Binder design against a corrinoid adenosyltransferase

The target was a corrinoid adenosyltransferase from the PVC group, or possibly one domain of it.

Target sequence: MPKIFTKTGDKGETGRFDGTRVPKNDPQMEVQGTIDECNSAIGVARAHIDDDQLDSILKNVQSLLLVAGSEVTNVGHDNRLPIITKENITMMEALIDDVEDGLDPLTNFILPAGGKASAHLHVARAASRKVERRLVSLRETSEVNPVLLAYFNRLSDTLFVLARHAAKLSGNKDEIWINPRNAY

Starting binder: GEKKIIDKPAFMTIRGPVFSVAKFDDGKVALYIDGELVEYVDEDNVYEAVKKHVKKVKEELDAQ

The predicted pose of the binder on its target:
Amino acid sequence: MPKIFTKTGDKGETGRFDGTRVPKNDPQMEVQGTIDECNSAIGVARAHIDDDQLDSILKNVQSLLLVAGSEVTNVGHDNRLPIITKENITMMEALIDDVEDGLDPLTNFILPAGGKASAHLHVARAASRKVERRLVSLRETSEVNPVLLAYFNRLSDTLFVLARHAAKLSGNKDEIWINPRNAY
Amino acid sequence: GEKKIIDKPAFMTIRGPVFSVAKFDDGKVALYIDGELVEYVDEDNVYEAVKKHVKKVKEELDAQ
């Protein structure tokens, strides 16, 4: 069994797909690390979810995040590996509509809370928005598939509505933000 | 010749049915509900076709 640690990363460097060594803050590696952060937050949320259908939906999101991560590191190398497609975004948009149809319309901002699962999905949502920013930064020095950028933009919307759904399943209501000027 | 499946994205609805599509290299898309073919659409119409069938499935579920 290979060791889980290798020490090759101890000096703030990591390996690329092509075998070269780069700083860990390389823009491609920043995108990878943030995708991992988003995926991990979803994993924590799933640990607090008893509903099998929501758990399966989130597992599928985690699988697509692995596809996205692979796509980022495989630019120009192997066209047999899966990539994020426009149809993946279309299916995610349909999921948003399906989930929103069972939720009360929002007329106010809400706090990113609503129980353990919901709160962790809001952490994942924030991480998805960070991935988007890192992709914009990566685009300054590398070709970035616009579909991938659109995917992460839509994923933040998806995680928002899934967080609201998780809160509802836990018996919580949306926590409406009270604008301080209107508190009285 | 023969059409080749390029991609097969899917999503699971909150209430049960799984929607999936199979995109062919000529731009046609087959839409499936729980693995059963429902219709063929052009790639530009996939979102609207999925919305239509999700609405229909929800109405059927509500009637139960």
């Amino acid at each position: 069994m290979p060791k889980i640690f290798t020490k090759t990363g101890d000096k703030g460097e990591t390996g690329r797909f092509d075998g070269t060594r780069v700083p860990k803050n390389d823009p491609q590696m920043e995108v990878q690390g943030t995708i991992d952060e988003c995926n991990s937050a979803i994993g924590v949320a799933r640990a607090h979810i008893d509903d099998d259908q929501l758990d399966s939906i989130l597992k599928n999101v985690q699988s697509l995040l692995l596809v996205a991560g692979s796509e980022v590191t495989n630019v120009g190398h192997d066209n047999r590996l899966p990539i994020i497609t426009k149809e993946n975004i279309t299916m995610m948009e349909a999921l948003i509509d399906d989930v929103e149809d069972g939720l009360d319309p929002l007329t106010n901002f809400i706090l990113p809370a609503g129980g353990k699962a919901s709160a962790h999905l809001h952490v994942a949502r924030a991480a998805s928005r960070k991935v988007e920013r890192r992709l914009v930064s990566l685009r300054e020095t590398s070709e970035v598939n616009p579909v991938l950028l659109a995917y992460f933009n839509r994923l933040s919307d998806t995680l928002f509505v899934l967080a609201r759904h998780a809160a509802k399943l836990s018996g919580n209501k949306d926590e409406i933000w009270i604008n301080p000027r209107n508190a009285y | 010749g023969e059409k080749k499946i390029i991609d097969k994205p899917a999503f699971m609805t909150i209430r049960g049915p799984v929607f999936s599509v199979a995109k062919f290299d000529d731009g046609k898309v087959a839409l499936y509900i729980d693995g059963e073919l429902v219709e063929y659409v052009d790639e530009d119409n996939v979102y609207e076709a999925v919305k239509k069938h999700v609405k229909k499935v929800k109405e059927e579920l509500d009637a139960q």

All the structures and binding outcomes described here were predicted by computer, and none was measured.

Step 1. Two binder mutations came together: proline 9 to alanine and glutamate 59 to lysine. Pro9, in the first strand, rested against the target's Glu87 and Asn88, while Glu59, in the helix, had no lasting contact with the target. Predicted binding was much stronger, and this design became the reference, carrying both mutations forward. Ala9 touched only Glu87, and Lys59 stayed clear of the target, so the contacts did not explain the gain. Alanine may have suited the strand better than rigid proline, or lysine may have complemented the acidic target from a distance, but neither was tested alone.

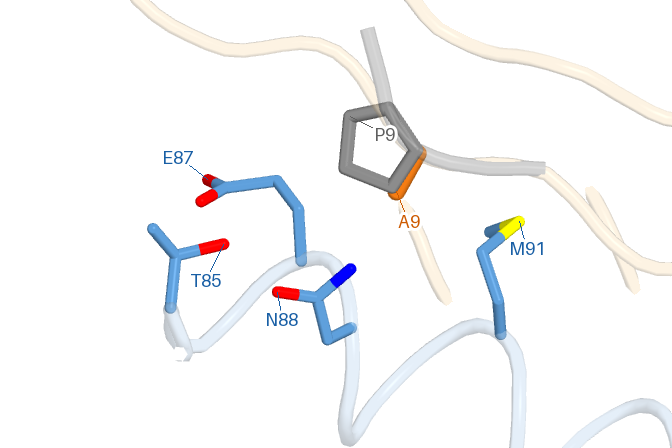
Binder proline 9 to alanine near target Thr85, Glu87, Asn88 and Met91, with the old side chain in gray, the new one in orange and target residues in blue. In every panel, a dashed line is a polar contact in that particular model; the text goes by what most predictions agree on, which may be fewer bonds.

Step 2. In the binder's helix, valine 50 went to tyrosine and valine 54 to tryptophan. Val50 had grazed the target's Met91 and Ala94, and Val54 had grazed its Asp98. Predicted affinity was far lower, and the pair was dropped. The variant could not be placed reliably on the target, so there were no new contacts to interpret. Light contact need not mean spare room: one or both aromatic rings probably crowded the interface or disturbed the binder's own fold.

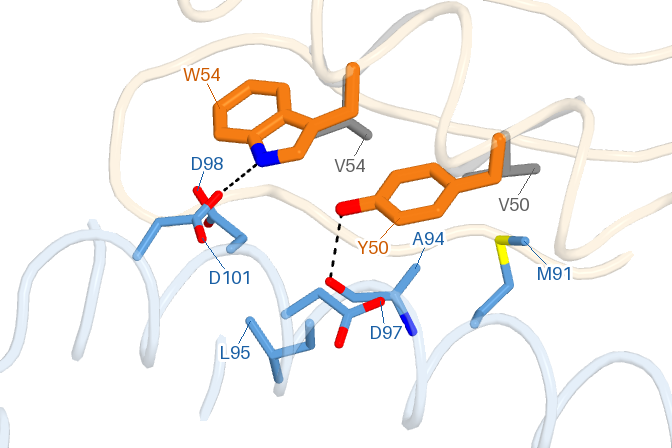
Binder valine 50 to tyrosine and valine 54 to tryptophan, with target Met91, Ala94, Leu95, Asp97, Asp98 and Asp101.

Step 3. Next came binder lysine 8 to proline, together with lysine 23 to arginine. Lys8 only brushed the target's Asn88, whereas Lys23, in the second strand, lay against target Glu87 and formed a salt bridge with it. The modelled interaction got weaker, so the reference stood. Pro8 still brushed Asn88, and Arg23 kept the salt bridge but came close to the target's similarly charged Lys86. Elsewhere, binder Glu43 paired with Lys86 and Ala9 regained Asn88, while binder Ile14 lost touch with target Ile57. Charge repulsion could have been responsible, as could a strand strained by proline, which has no backbone amide hydrogen to donate.

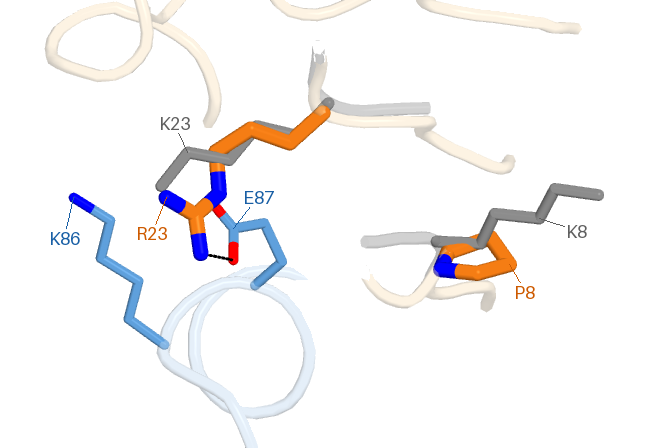
Binder lysine 23 to arginine and lysine 8 to proline, with target Lys86 and Glu87.

Step 4. The mutation here was isoleucine 14 to lysine, in the loop after the binder's first strand. Ile14 nestled against the target's Ile57, Val99 and His165, and its backbone formed a hydrogen bond with Asp98. This design was far inferior by the score and was discarded. No dependable binding position emerged for it. The likely reason was that isoleucine filled a largely nonpolar pocket, where a lysine would have had to give up the water around its charge for little in return.

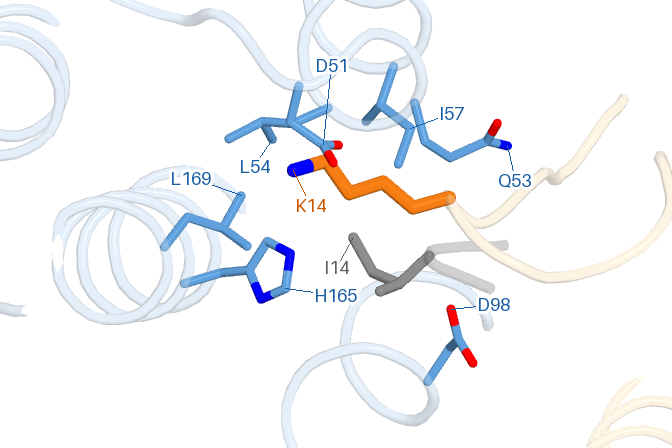
Binder isoleucine 14 to lysine, overlaid on the earlier design's pose, with target residues including Gln53, Leu54, Ile57, Asp98, His165 and Leu169.

Step 5. Valine 21 to threonine altered the binder's second strand, where the valine leaned on the target's Glu87 and Met91. Predicted binding was essentially unchanged, and the reference kept its valine. Thr21 made only glancing contact with Met91. Threonine has nearly the same branched shape as valine and is equally at home in a strand, so it probably preserved the structure, and the lost packing seemed to matter little.

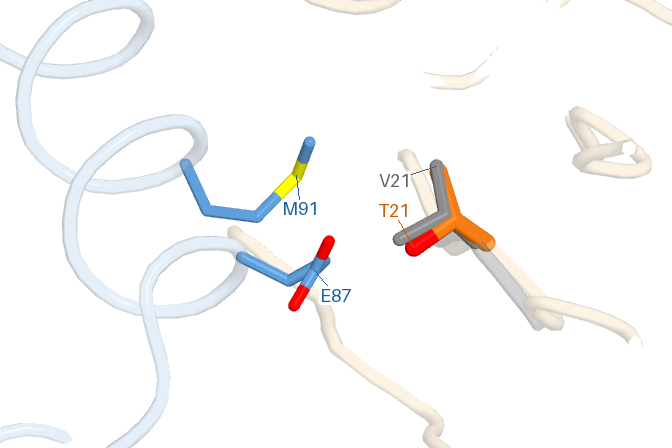
Binder valine 21 to threonine, with target Glu87 and Met91.

Step 6. Threonine 13 to arginine fell at the end of the binder's first strand. Thr13 sat against the target's Asp98, with a backbone hydrogen bond to its Gln53. The result was much lower predicted affinity, and the mutation was not kept. Arg13 did form a salt bridge with Asp98, but the bond to Gln53 disappeared. Binder Ile14 also lost target Ile57, and binder Lys58 lost both its packing against Asp98 and its hydrogen bond to that residue's backbone. The long arginine appeared to have unsettled its neighbours, at a cost that the new charge pair could not repay.

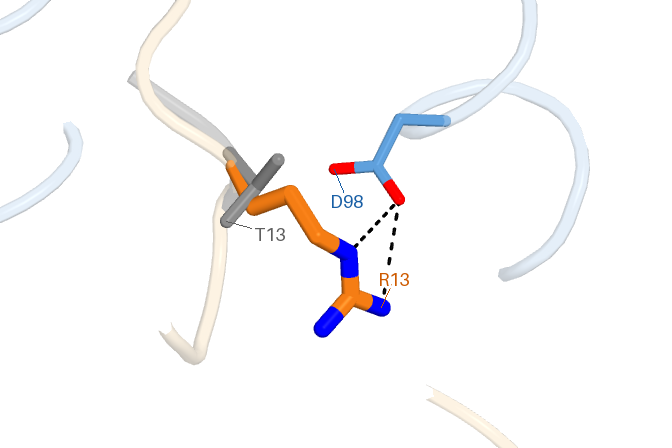
Binder threonine 13 to arginine, with target Asp98.

Step 7. In the binder's first strand, aspartate 7 was changed to serine. Asp7 touched the target's Thr85 and held its negative charge close to that of target Glu87. Predicted binding was stronger, and the serine design became the reference. Ser7 formed hydrogen bonds with Thr85 and Glu87, and binder Ala9 picked up contact with target Asn88. The benefit plausibly came from replacing a repelling carboxylate with a small, neutral hydroxyl, which could donate a hydrogen bond to the same glutamate.

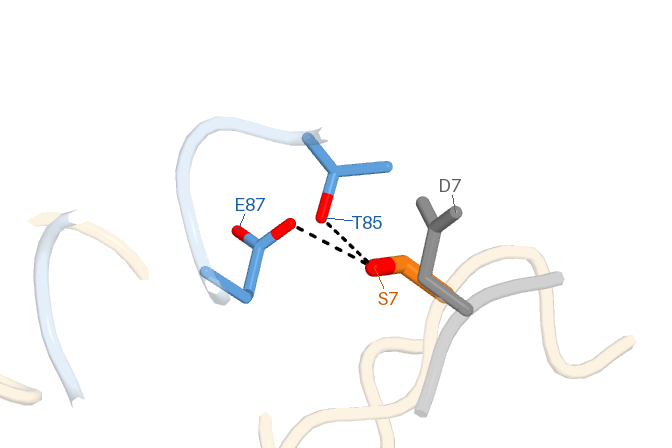
Binder aspartate 7 to serine, with target Thr85 and Glu87.

Step 8. Phenylalanine 19 to valine shrank a residue in the binder's second strand that just reached the target's Met91. By the score, the variant was about level with the reference, which stayed in place. Val19 touched Met91 just as lightly. Binder Met12 gained contact with target Gln53, while binder Thr13 lost its backbone hydrogen bond to it. The ring at position 19 seemed to contribute little to the interface, and that hydrogen bond appeared dispensable here.

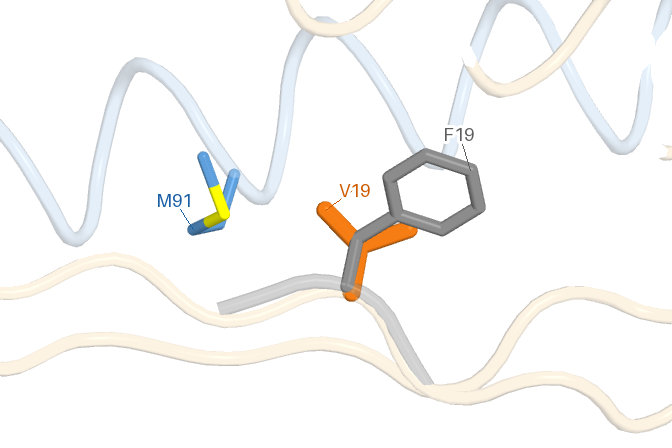
Binder phenylalanine 19 to valine, with target Met91.

Step 9. Binder lysine 8 to arginine exchanged one positive side chain for another, at a position that only skimmed the target's Asn88. Predicted affinity held about steady, and the lysine was retained. Arg8 skimmed Asn88 too, although binder Ser7 lost its hydrogen bond to target Thr85. With the charge preserved and so little contact, the two side chains were probably interchangeable. The result also suggested that serine's advantage did not rest mainly on Thr85.

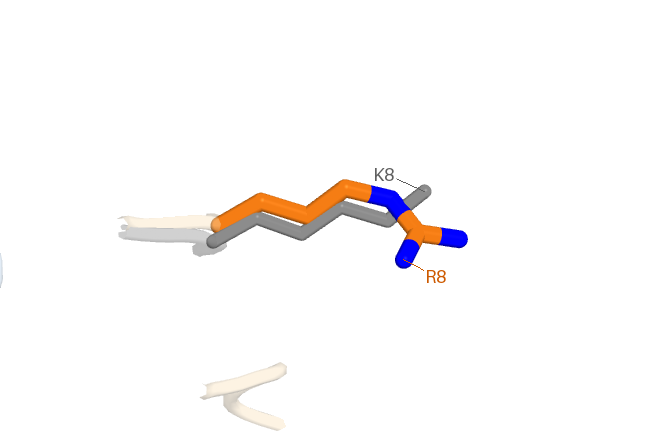
Binder lysine 8 to arginine, with no target residue near enough to be drawn.

Step 10. Serine 7 to phenylalanine replaced the binder hydroxyl that formed hydrogen bonds with the target's Thr85 and Glu87. The modelled interaction got much weaker, so serine stayed. Phe7 lay against the same target residues but could not bond with them through its side chain, and binder Lys23 lost both its packing and its salt bridge with Glu87. Removing aspartate's charge was therefore not enough in itself. The bulky ring probably disrupted the polar arrangement around Glu87 that a small serine could join.

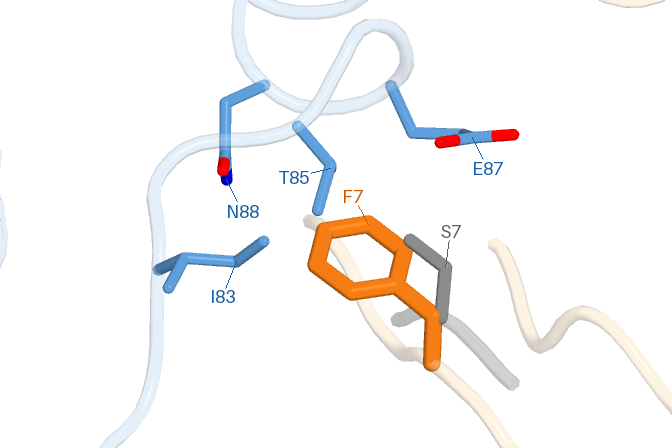
Binder serine 7 to phenylalanine, with target Ile83, Thr85, Glu87 and Asn88.

Step 11. The binder's loop received the mutation isoleucine 14 to asparagine. In the current reference, Ile14 was seated against the target's Val99 and His165, with its backbone bonded to Asp98. Predicted binding was far weaker, and the reference was left alone. Asn14 kept the backbone bond and added a hydrogen bond to His165, but the nonpolar packing was gone. New contacts from binder Ser7, Ala9 and Met12 to target Thr85, Met91 and Gln53, respectively, did not compensate. Taken with the lysine result, this suggested that the pocket needed a hydrophobic side chain, and that even an uncharged polar one was a poor substitute.

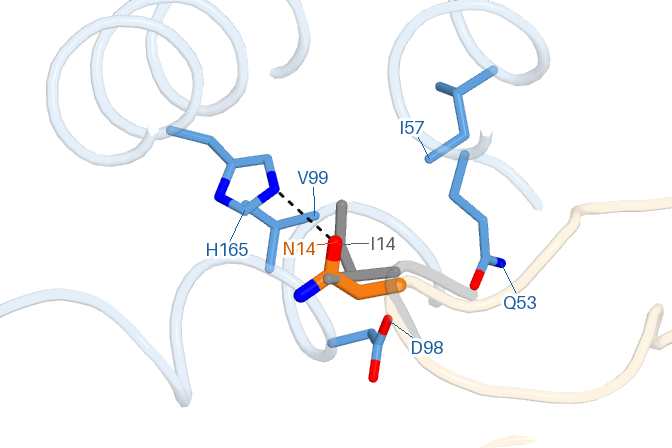
Binder isoleucine 14 to asparagine, with target Gln53, Ile57, Asp98, Val99 and His165.

Step 12. Methionine 12 to leucine changed a residue in the binder's first strand that rested on the target's Ser56. There was no appreciable change in predicted affinity, and methionine remained. Leu12 spread its contact across Gln53, Ser56 and Ile57, and binder Val50 settled against target Met91. Either nonpolar side chain apparently covered this patch well enough, and touching more residues brought no advantage.

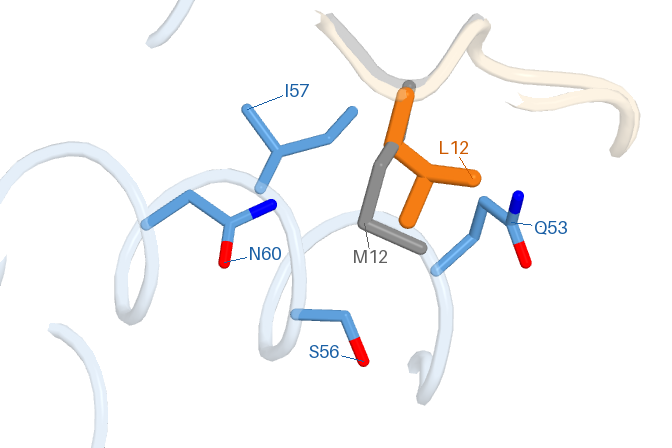
Binder methionine 12 to leucine, with target Gln53, Ser56, Ile57 and Asn60.

Step 13. Valine 21 to leucine and lysine 23 to alanine were combined in the binder's second strand. Val21 contacted the target's Glu87 and Met91, and Lys23 supplied the salt bridge to Glu87. The pair proved inferior by the score, and neither mutation was adopted. Leu21 kept the valine's partners, while Ala23 still touched Glu87 but had no charge to offer it. Binder Ser7 drew against Thr85 and Glu87, and binder Glu43 paired with target Lys86. Losing the lysine's salt bridge was a reasonable explanation, although the larger leucine could also have played a part.

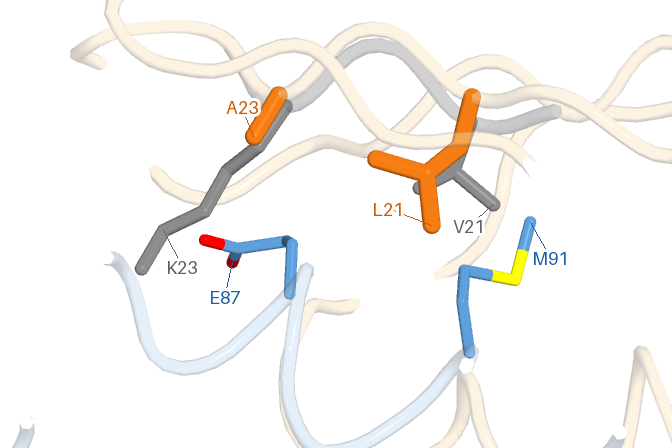
Binder valine 21 to leucine and lysine 23 to alanine, with target Glu87 and Met91.

Step 14. Two binder mutations introduced amides: methionine 12 to asparagine and lysine 23 to asparagine. Met12 had lain on the target's Ser56, and Lys23 had been paired with its Glu87. Predicted affinity was lower, and the reference was retained. Asn12 formed a hydrogen bond with target Asn60, and Asn23 touched Glu87 and formed one there. Meanwhile, binder Ser7 lost its bond to Thr85, Ala9 its contact with Asn88, and Thr13 its backbone bond to Gln53. Neutral hydrogen bonds may have been a poor exchange for nonpolar cover and a salt bridge, but the two effects could not be separated.

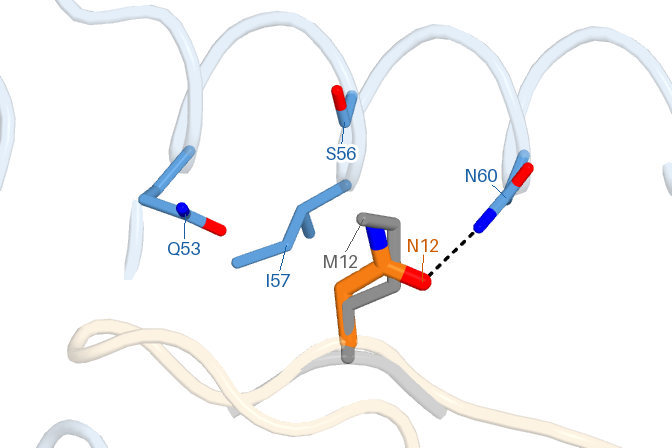
Binder methionine 12 to asparagine, with target Gln53, Ser56, Ile57 and Asn60.

Step 15. Phenylalanine 11 to glutamate fell in the binder's first strand, where the ring lay over the target's Met91, Ala94 and Leu95. The modelled interaction became far weaker, and the mutation was rejected. Glu11 still reached Met91 and Leu95 but lost Ala94. It probably failed because it put a carboxylate on a hydrophobic patch, with no positive partner, while giving up the broad surface of the ring.

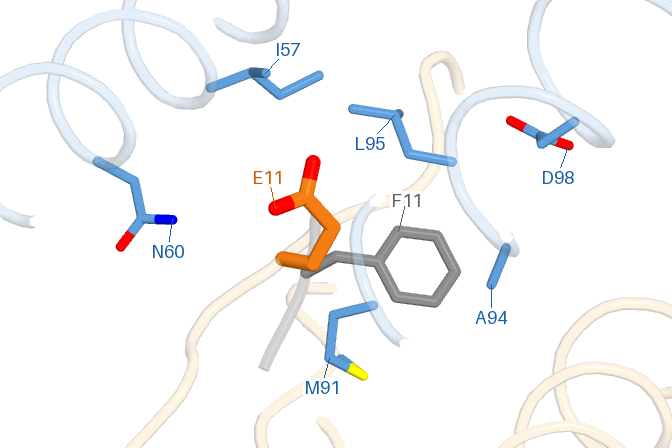
Binder phenylalanine 11 to glutamate, with target Met91, Ala94 and Leu95, and nearby Ile57, Asn60 and Asp98.

The best design overall was the reference established in step 7, which carried aspartate 7 to serine, proline 9 to alanine and glutamate 59 to lysine. Its predicted binding was much stronger than that of the starting binder, and its interface was modelled with confidence.

Final binder: GEKKIISKAAFMTIRGPVFSVAKFDDGKVALYIDGELVEYVDEDNVYEAVKKHVKKVKKELDAQ

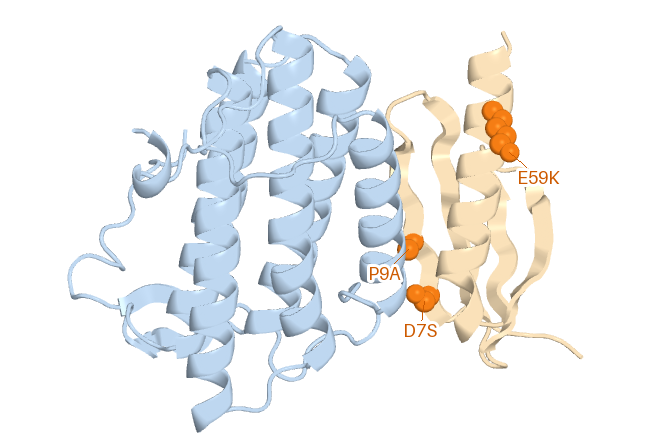
The whole final complex, with the target in pale blue, the binder in pale orange and the side chains that differ from the start as orange spheres.

For this target, the predictions favored hydrophobic anchors bordered by well-matched polar groups. The anchors were binder Phe11, over target Met91, Ala94 and Leu95, and binder Ile14, against target Val99 and His165. A compact threonine suited binder position 13. Around target Glu87, the preferred arrangement was a small hydrogen-bond donor at binder position 7, with alanine at 9 and lysine at 23, though those last two were only varied alongside other mutations. From the binder's helix, Val46 contacted target Thr90, Tyr47 bonded to Asp97, and Lys58 formed salt bridges with Asp98 and Asp101; these were never varied, so their importance remained untested.

Binder positions 8, 12, 19 and 21 tolerated arginine, leucine, valine and threonine, respectively, without gain. The predictions argued against charged or polar replacements for the anchors, an acid or a bulky ring at position 7, arginine at 13, and large aromatics together at 50 and 54. Above all, they favored keeping the nonpolar packing and the existing charge pairs over trading them for a new hydrogen bond or salt bridge.